User: How can a small protein grip a helical surface where greasy side chains lie among lysines, whose charged tips favor water? The target is a DUF6973 domain-containing protein from a Flavobacteriaceae bacterium, and the binder is an 81-residue minibinder.

Target: MKASKETMRICDSHFGKLHHRNGKENAFRHALWNLKICEKCQKTLKISQKSSKWAEKVTNLYENVTKNESLEDAMDLHNNSVGRMLFLTISGLKMAKKVDILLKMMQKAVKITKMEELQSLKDQLVYISD

Starting design: QDEDDFFGDFDEDEARAALDFFVETFGDFRDDDDDLSEDDVYNLLDIFIGLFFDFENEEERLRLLEGLFREFRREFFGESQ

Modelled complex:
């Protein structure tokens, strides 16, 4: 099953339709999406840094094509990078445990109103509305 | 808003644009002196199209994937090393 489809299935199971909005659930979805892309790529690329780099390029391309609001784009890119950071820093855990970690990070997500707030929140999920 | 509104009815022009984006991304990896097999490229392309397209069924997905992979092979693996 593809990383995007698996991410959506997990999110639908936990949140129903809420993860399609700009709240904490959306932040979780973007991080999980990037985490799963990294893990799928690693089966092919073998090297964690290359897998994270590929995931970054592909998800950045996706965000550029979908043309969101400026703050929303910055939020999505930020939460994507949090998922890749988790991939790089946590190894040897099953995906279910990584999902549990992300759920805890979602509960602690920080509401932002300005892009400049992102620089102090590099290892935290962020959201702009409930 | 999701991908369905933008990529719902893809055609050859949309597929070619997606391939051009993939080739641009893949070229960056080749600058790192990595050799990817055809299977590796197929898997990466599969991940890539899952980001940009939404499919009604597996047959539609495989048709796009194999079409794009055939075009990629013509452009990249048809050349001598």
């Amino acid at each position: 099953m593809k990383a995007s489809k698996e991410t959506m299935r997990i999110c639908d199971s936990h949140f129903g339709k809420l993860h399609h909005r700009n709240g904490k659930e959306n932040a979780f979805r973007h991080a999980l999406w990037n985490l799963k892309i990294c893990e799928k790529c690693q089966k092919t690329l073998k090297i964690s840094q290359k897998s994270s780099k590929w995931a970054e390029k592909v998800t950045n391309l996706y965000e550029n094509v979908t043309k969101n609001e400026s703050l929303e784009d910055a939020m999505d890119l930020h939460n994507n990078s949090v998922g890749r950071m988790l991939f790089l820093t946590i190894s040897g855990l099953k995906m279910a445990k990584k999902v549990d970690i992300l759920l805890k990070m979602m509960q602690k997500a920080v509401k932002i109103t300005k892009m400049e707030e992102l620089q102090s929140l590099k290892d935290q999920l962020v959201y702009i509305s409930d | 808003q999701d991908e369905d509104d933008f990529f719902g009815d893809f055609d050859e022009d949309e597929a070619r644009a997606a391939l051009d984006f993939f080739v641009e991304t893949f070229g960056d990896f080749r600058d790192d002196d990595d050799d990817l097999s055809e299977d590796d490229v197929y898997n990466l392309l599969d991940i890539f199209i899952g980001l940009f397209f939404d499919f009604e069924n597996e047959e539609e997905r495989l048709r796009l994937l194999e079409g794009l992979f055939r075009e990629f092979r013509r452009e990249f693996f048809g050349e001598s090393q």

Expert: It has to bury nonpolar surface while leaving those charges access to water or an acidic partner. Every structure and binding change here is a computational prediction, not an observation. The starting design has no reliably predicted position on the target.

User: The first step edits the binder's third helix with Asp46→His and Phe48→Ile, neither residue having defined contacts. What happens?

Expert: The pair is predicted to destabilize the complex. The binder's placement stays uncertain, so contacts offer no explanation. The start remains the working design, against which each step is judged.

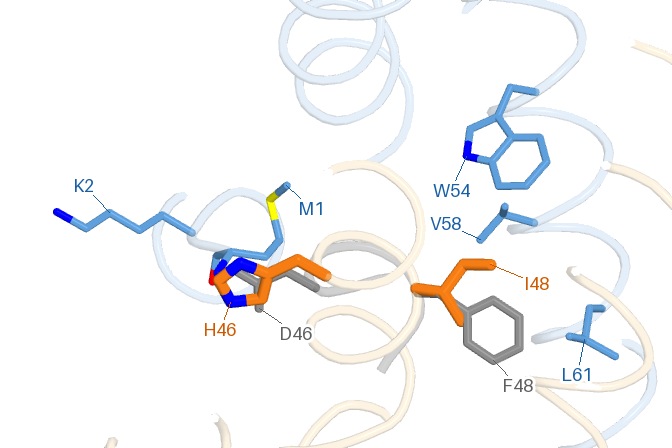
Binder edits Phe48→Ile and Asp46→His with target Trp54, Val58 and Leu61, with old side chains gray, new ones orange and target residues blue. The close-ups each come from a single predicted structure, whose polar contacts are dashed; only those that persist from model to model count as bonds in the text.

User: What about Asp28→Glu in the second helix, also without a known partner?

Expert: Predicted stability is essentially unchanged, and the edit is set aside. The longer glutamate forms a salt bridge with target Lys57, but an exposed ion pair competes with water and may be worth little alone.

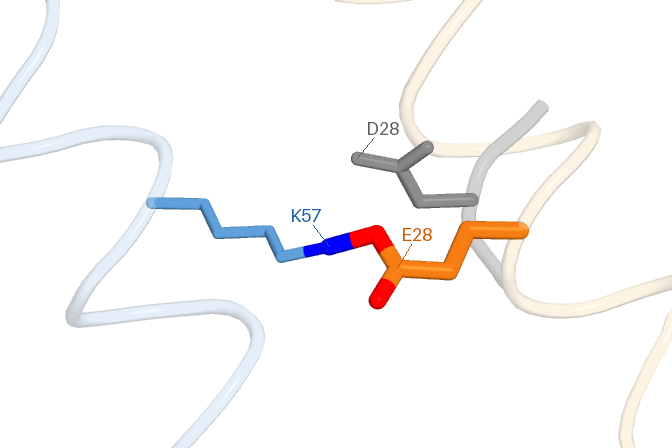
Binder Asp28→Glu with target Lys57.

User: And Leu51→Val in the third helix, again with no established contacts?

Expert: This is predicted to stabilize the complex greatly, and it enters the working design. The binder now has a defined position, with Val51 against target Trp33, Val58 and Tyr62. Valine is a carbon shorter than leucine, which may let the helix settle closer to this hydrophobic patch.

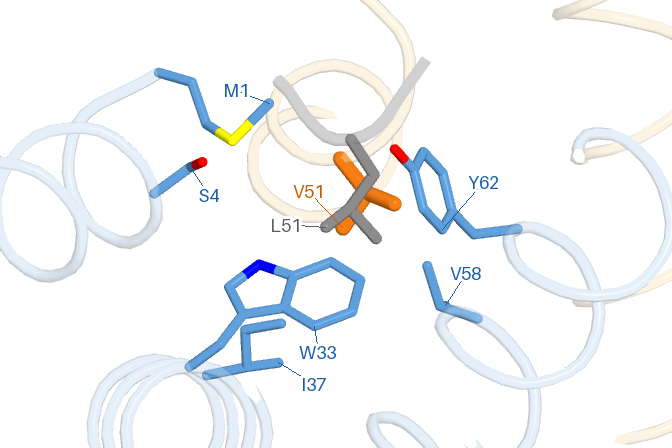
Binder Leu51→Val with target Trp33, Ile37, Val58 and Tyr62.

User: Next are Phe29→Met and Phe48→Trp. Phe29, in the second helix, lies against target Leu45, Lys50, Lys53, Trp54 and Lys57, and hydrogen-bonds to Lys53 through the backbone. Phe48 touches target Trp54, Val58 and Leu61.

Expert: Together they are predicted to destabilize the complex severely, so both are dropped. Met29 loses target Leu45, Lys57 and the hydrogen bond. Trp48 keeps the old partners, while target Thr44 trades binder Asn43 for Leu44. Methionine may cover the lysine stems less well than a flat ring, or tryptophan may crowd its site.

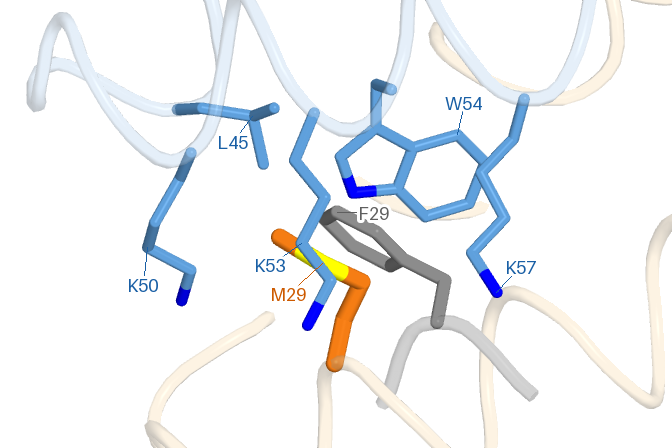
Binder Phe29→Met with target Leu45, Lys50, Lys53, Trp54 and Lys57.

User: Asp28 now pairs with target Lys57, and the loop residue Phe55 has a backbone hydrogen bond to target Lys5. How do Asp28→Asn and Phe55→His fare?

Expert: They are predicted to destabilize the complex sharply and are discarded. The binder no longer docks reliably. Asparagine lacks the charge for a salt bridge, and histidine is more polar than phenylalanine; either could be responsible.

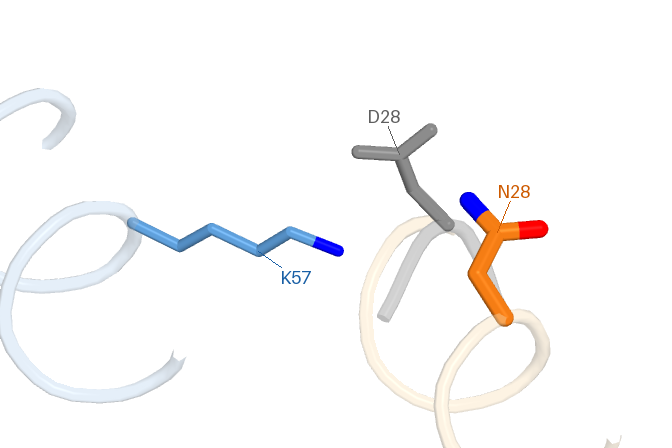
Binder Asp28→Asn with target Lys57.

User: What of Thr25→Ile with Asp28→Glu? In the second helix, Thr25 touches target Trp54 and Lys57, and Asp28 has its salt bridge.

Expert: The combination is predicted to stabilize the complex, and both join the working design. Ile25 keeps its partners and also reaches target Val58 and Leu61. Glu28 preserves the bridge, although binder Phe48 leaves target Trp54. Replacing a hydroxyl with hydrocarbon plausibly suits this greasy surface. Glu28 alone was neutral earlier, which points toward Ile25, but that was in a different background.

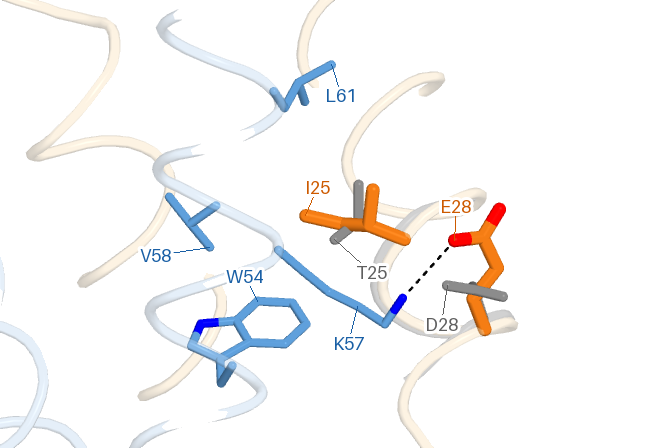
Binder Thr25→Ile and Asp28→Glu with target Trp54, Lys57, Val58 and Leu61.

User: Now Phe21→Ser, Leu36→Pro, Asp40→Glu and Phe52→Trp. On the target, Phe21 of the second helix covers Leu61 and Val65, and Leu36 in a loop grazes Leu45. From the third helix, Asp40 meets Thr44, and Phe52 meets Leu61, Tyr62 and Val65.

Expert: This set is predicted to destabilize the complex strongly and is left behind. Ser21 only brushes target Leu61, Pro36 has no lasting contact, Glu40 stays on Thr44, and Trp52 loses Tyr62. Binder Phe26, Phe29 and Phe48 also lose contacts. The hydrophobic face seems to loosen, though no single edit can be blamed.

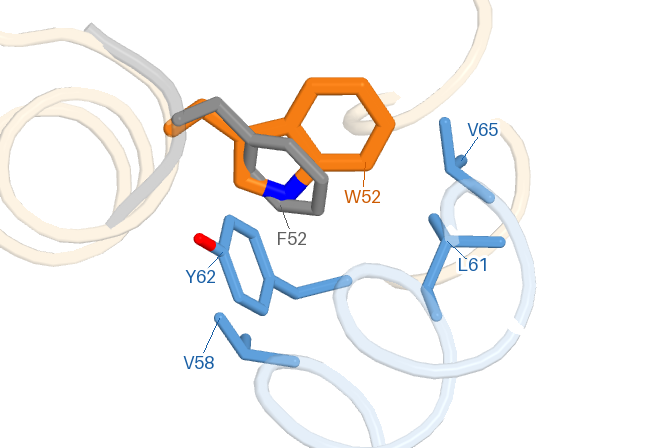
Binder Phe52→Trp with target Val58, Leu61, Tyr62 and Val65.

User: Asp32 sits in a loop with no persistent target contact. What does Asp32→Glu do?

Expert: It is predicted to destabilize the complex, so aspartate stays. Glu32 gains contact and a salt bridge with target Lys53, which does not explain the loss. Perhaps aspartate supports the loop's shape better, or tethering two flexible chains costs more than it returns.

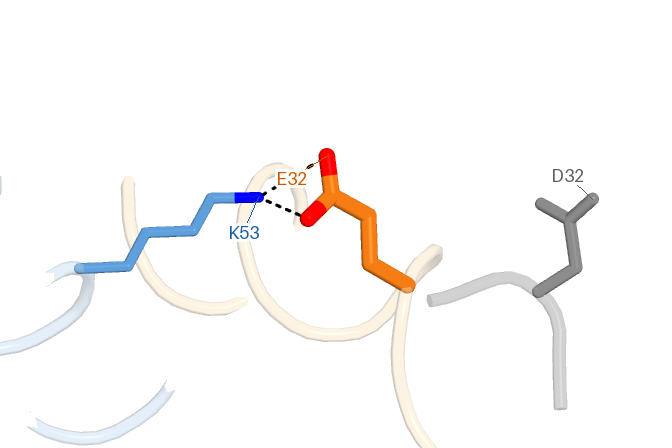
Binder Asp32→Glu with target Lys53, the old binder overlaid on the new pose.

User: Consider Phe22→Ile, Phe29→Val, Leu44→Val and Phe52→Lys. Phe22 touches target Trp54, and Phe29 touches it along with Lys50, Lys53 and Lys57. Leu44, in the third helix, meets target Leu45 and Trp54, while Phe52 covers Leu61, Tyr62 and Val65.

Expert: These are predicted to destabilize the complex heavily, and none is kept. No dependable binding position remains. Shrinking side chains around target Trp54 probably leaves gaps, while Lys52 brings a charge to a nonpolar patch.

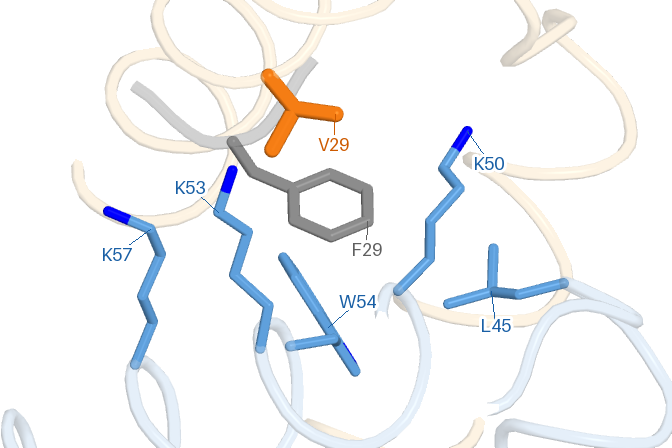
Binder Phe29→Val with target Leu45, Lys50, Lys53, Trp54 and Lys57.

User: How about Glu58→Asp, in the binder's fourth helix and without a regular target partner?

Expert: It is predicted to destabilize the complex markedly and is rejected. Asp58 has no partner either, but the binder shifts and its Phe21 loses target Val65. Aspartate favors helices less than glutamate, so the effect may pass through the binder's fold; the contacts alone don't account for it.

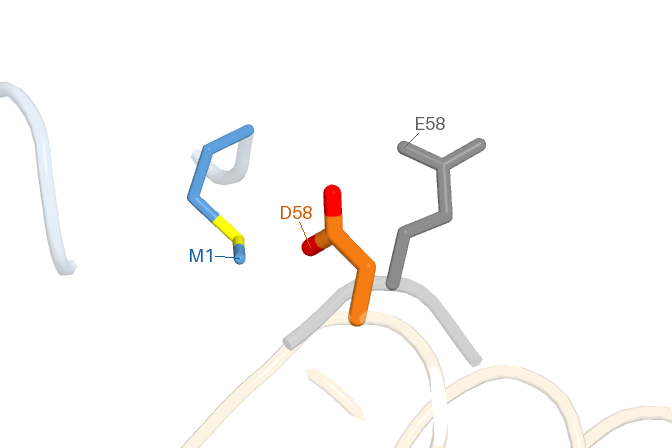
Binder Glu58→Asp with target Met1.

User: And Asp31→Ser, at a loop position with no lasting hold on the target?

Expert: The complex is predicted to be about as stable as before, so the working design stands. Ser31 also stays free of the target, suggesting that this charge contributes little.

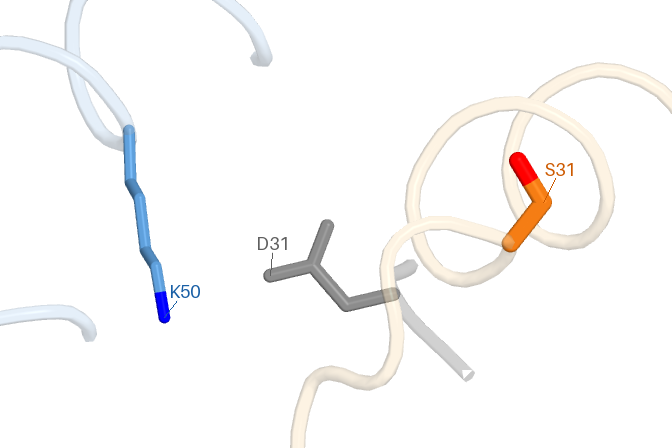
Binder Asp31→Ser with target Lys50.

User: Next come Phe21→Gly, Asp31→Arg, Phe52→Met and Leu62→Glu. Phe21 and Phe52 both touch target Leu61 and Val65, and Phe52 also Tyr62. Asp31 and the fourth helix's Leu62 have no consistent partners.

Expert: The prediction shows no appreciable change, and the set is not adopted. Gly21 just skims target Leu61, Met52 retains Leu61 and Tyr62, and Arg31 and Glu62 remain unengaged. Binder Val51 gains target Ile37 and Leu44 gains Thr44, while Phe26 loses Trp54. Gains may offset losses, but the Phe21 ring is apparently dispensable in this combination.

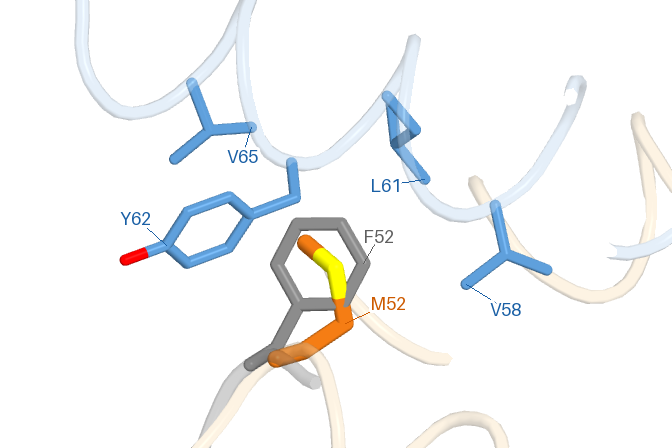
Binder Phe52→Met with target Val58, Leu61, Tyr62 and Val65.

User: What if Phe52→Met, at that same patch, comes with Glu24→Arg in the second helix and Glu38→Pro and Ile49→Leu in the third? Those other positions make no sustained target contact.

Expert: The group is predicted to stabilize the complex, and all of it is carried forward. Met52 holds target Leu61 and Tyr62 but releases Val65, and the other new residues stay off the target. Binder Val51 adds target Ile37, and Leu44 gains a backbone hydrogen bond with Trp54. Flexible methionine may let the helix seat better, while proline near its start may steady it. Their shares cannot be separated.

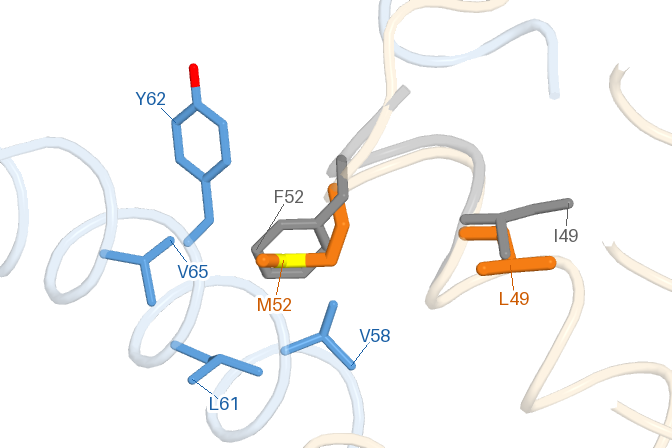
Binder Phe52→Met and Ile49→Leu with target Val58, Leu61, Tyr62 and Val65.

User: With Met52 resting on target Leu61 and Tyr62, what does Met52→Leu give?

Expert: The swap is predicted to destabilize the complex, so methionine remains. Leu52 has the same partners, and binder Phe29 even regains target Lys57, so the contacts don't reveal the cause. An unbranched chain may simply fit this surface more closely.

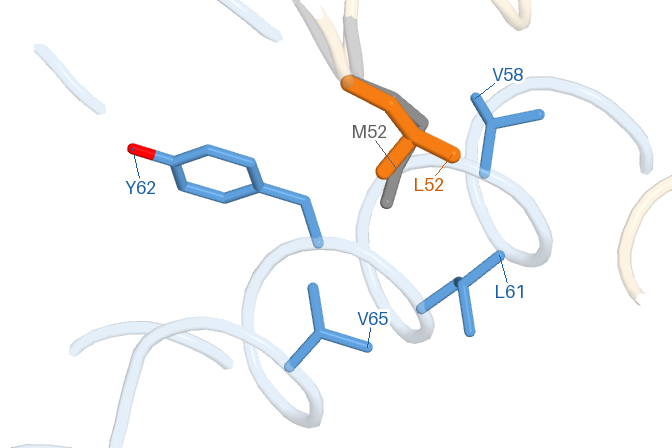
Binder Met52→Leu with target Val58, Leu61, Tyr62 and Val65.

User: Now Glu28→Asp and Phe48→Trp, where Glu28 pairs with target Lys57 and Phe48 touches Val58 and Leu61.

Expert: The pair is predicted to destabilize the complex substantially and is dropped. Asp28 keeps the salt bridge, whereas Trp48 loses target Leu61. Both steps containing Trp48 fare badly, making its bulk the likelier culprit, although it never appears alone.

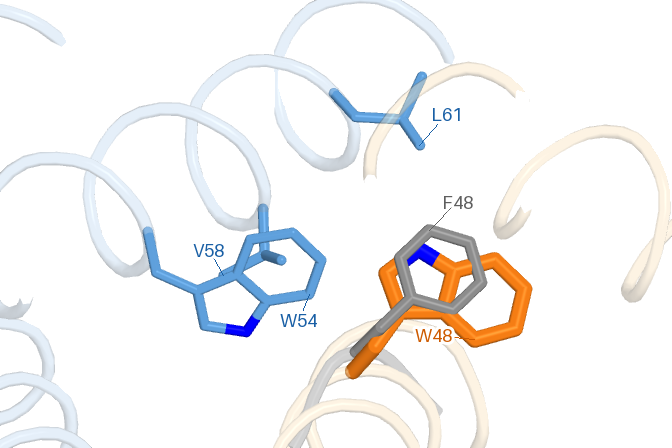
Binder Phe48→Trp with target Trp54, Val58 and Leu61.

User: What about Phe21→Tyr, Asp33→Ser, Ile47→Tyr and Phe48→Leu? Phe21 touches target Leu61, and Asp33 is an unengaged loop residue. In the third helix, Ile47 meets target Lys40 and Cys41, and Phe48 meets Val58 and Leu61.

Expert: They are predicted to destabilize the complex greatly, and the working design is retained. The binder's placement becomes uncertain. Tyrosine may be too large for Ile47's space, and leucine may underfill Phe48's, but these edits are not isolated.

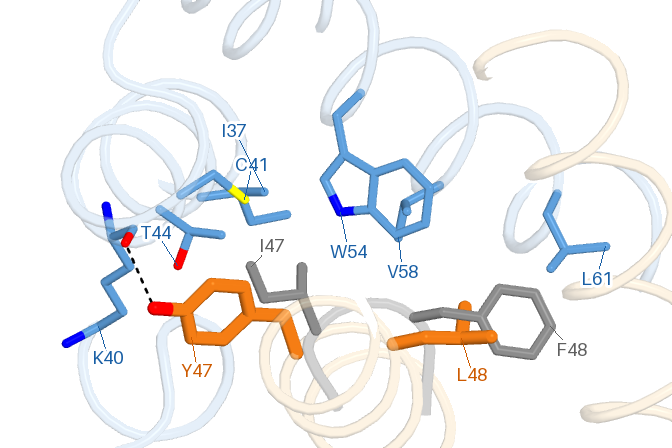
Binder Ile47→Tyr and Phe48→Leu with target Lys40, Cys41, Val58 and Leu61.

User: And Leu44→Ile with Met52→Ser? Leu44 lies against target Leu45 and Trp54, with a backbone hydrogen bond to the latter, and Met52 covers Leu61 and Tyr62.

Expert: This pairing is predicted to destabilize the complex severely and is not kept. No well-defined arrangement survives. Serine offers little nonpolar surface, and isoleucine branches closer to the backbone than leucine, so either end of the helix could lose its fit.

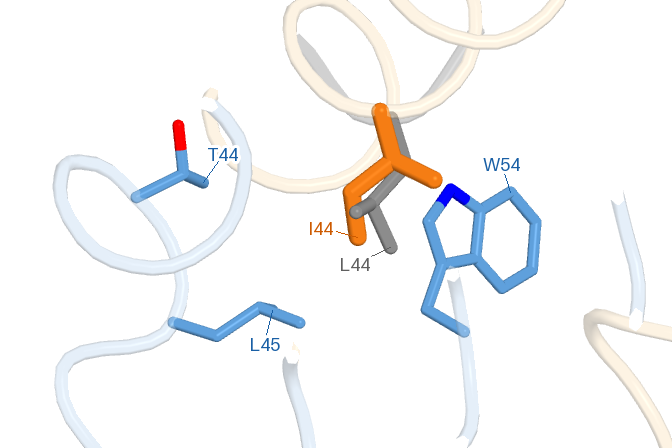
Binder Leu44→Ile with target Thr44, Leu45 and Trp54.

User: Take Asn43→Lys, Gly50→Ala, Phe55→Tyr and Arg61→Phe. In the third helix, Asn43 touches target Thr44, and Gly50 grazes Met1 and Ser4. Phe55 brushes target Lys5, and Arg61 of the fourth helix brushes Met1.

Expert: These are predicted to destabilize the complex strongly, so they are set aside. The binder cannot be placed with confidence. Lys43 might be repelled by target lysines, or alanine might not fit where glycine did; the cause is unresolved.

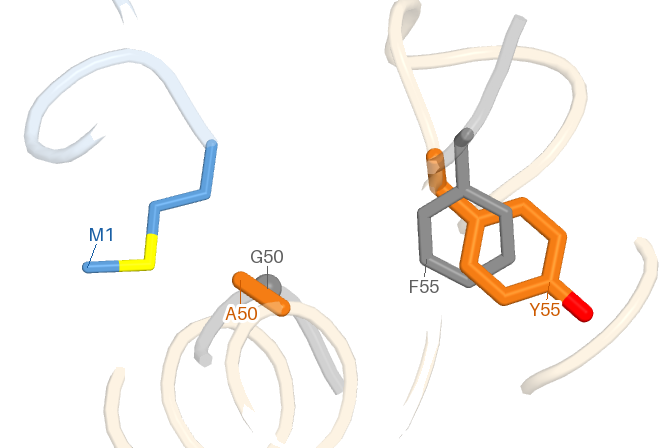
Binder Phe55→Tyr and Gly50→Ala with target Met1, the variant overlaid on the earlier design's pose.

User: How do Phe29→Tyr and Leu44→Tyr fare? Both old residues touch target Leu45 and Trp54. Phe29 also meets Lys50 and Lys53, with a backbone hydrogen bond to Lys53, and Leu44 has one to Trp54.

Expert: The edits are predicted to destabilize the complex drastically, and neither is adopted. Docking is again unreliable. Added bulk and hydroxyl groups may be hard to accommodate together around target Trp54.

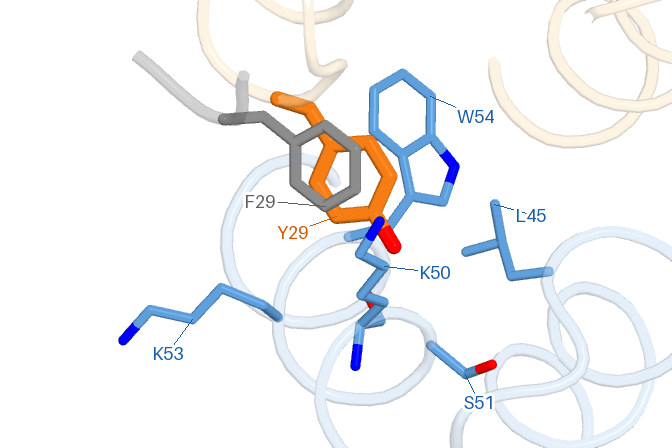
Binder Phe29→Tyr with target Leu45, Lys50, Lys53 and Trp54.

User: Which design comes out best, and what does this target want?

Expert: The best carries Glu24→Arg, Thr25→Ile, Asp28→Glu, Glu38→Pro, Ile49→Leu, Leu51→Val and Phe52→Met. It is predicted to form a far more stable complex than the start, with a confidently modelled interface.

Final design: QDEDDFFGDFDEDEARAALDFFVRIFGEFRDDDDDLSPDDVYNLLDIFLGVMFDFENEEERLRLLEGLFREFRREFFGESQ

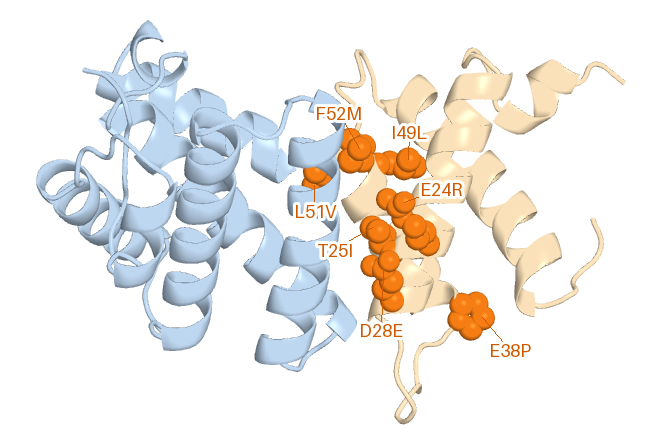
The whole final complex, with the target pale blue, the binder pale orange and side chains that differ from the start as orange spheres.

The predictions favor a closely fitted hydrophobic face built from the binder's second and third helices. The clearest preferences are a compact valine at binder position 51, against target Trp33, Ile37, Val58 and Tyr62, and methionine over leucine at 52, against Leu61 and Tyr62.

Binder Phe22, Ile25, Phe26, Phe29 and Leu44 surround target Trp54. Ile47 meets target Lys40 and Cys41, and Phe48 covers Val58 and Leu61. The predictions favor keeping these nonpolar shapes, especially at 29, 44 and 48, though that evidence comes from combined edits. At the rim, an acid at binder position 28 pairs with target Lys57, while position 31 appears tolerant.

They disfavor sets of edits that enlarge or shrink the central side chains, or that put serine or lysine at 52. They also caution against assuming that an extra salt bridge helps, as Glu32 illustrates, or that a residue without target contacts, such as binder Glu58, is free to change.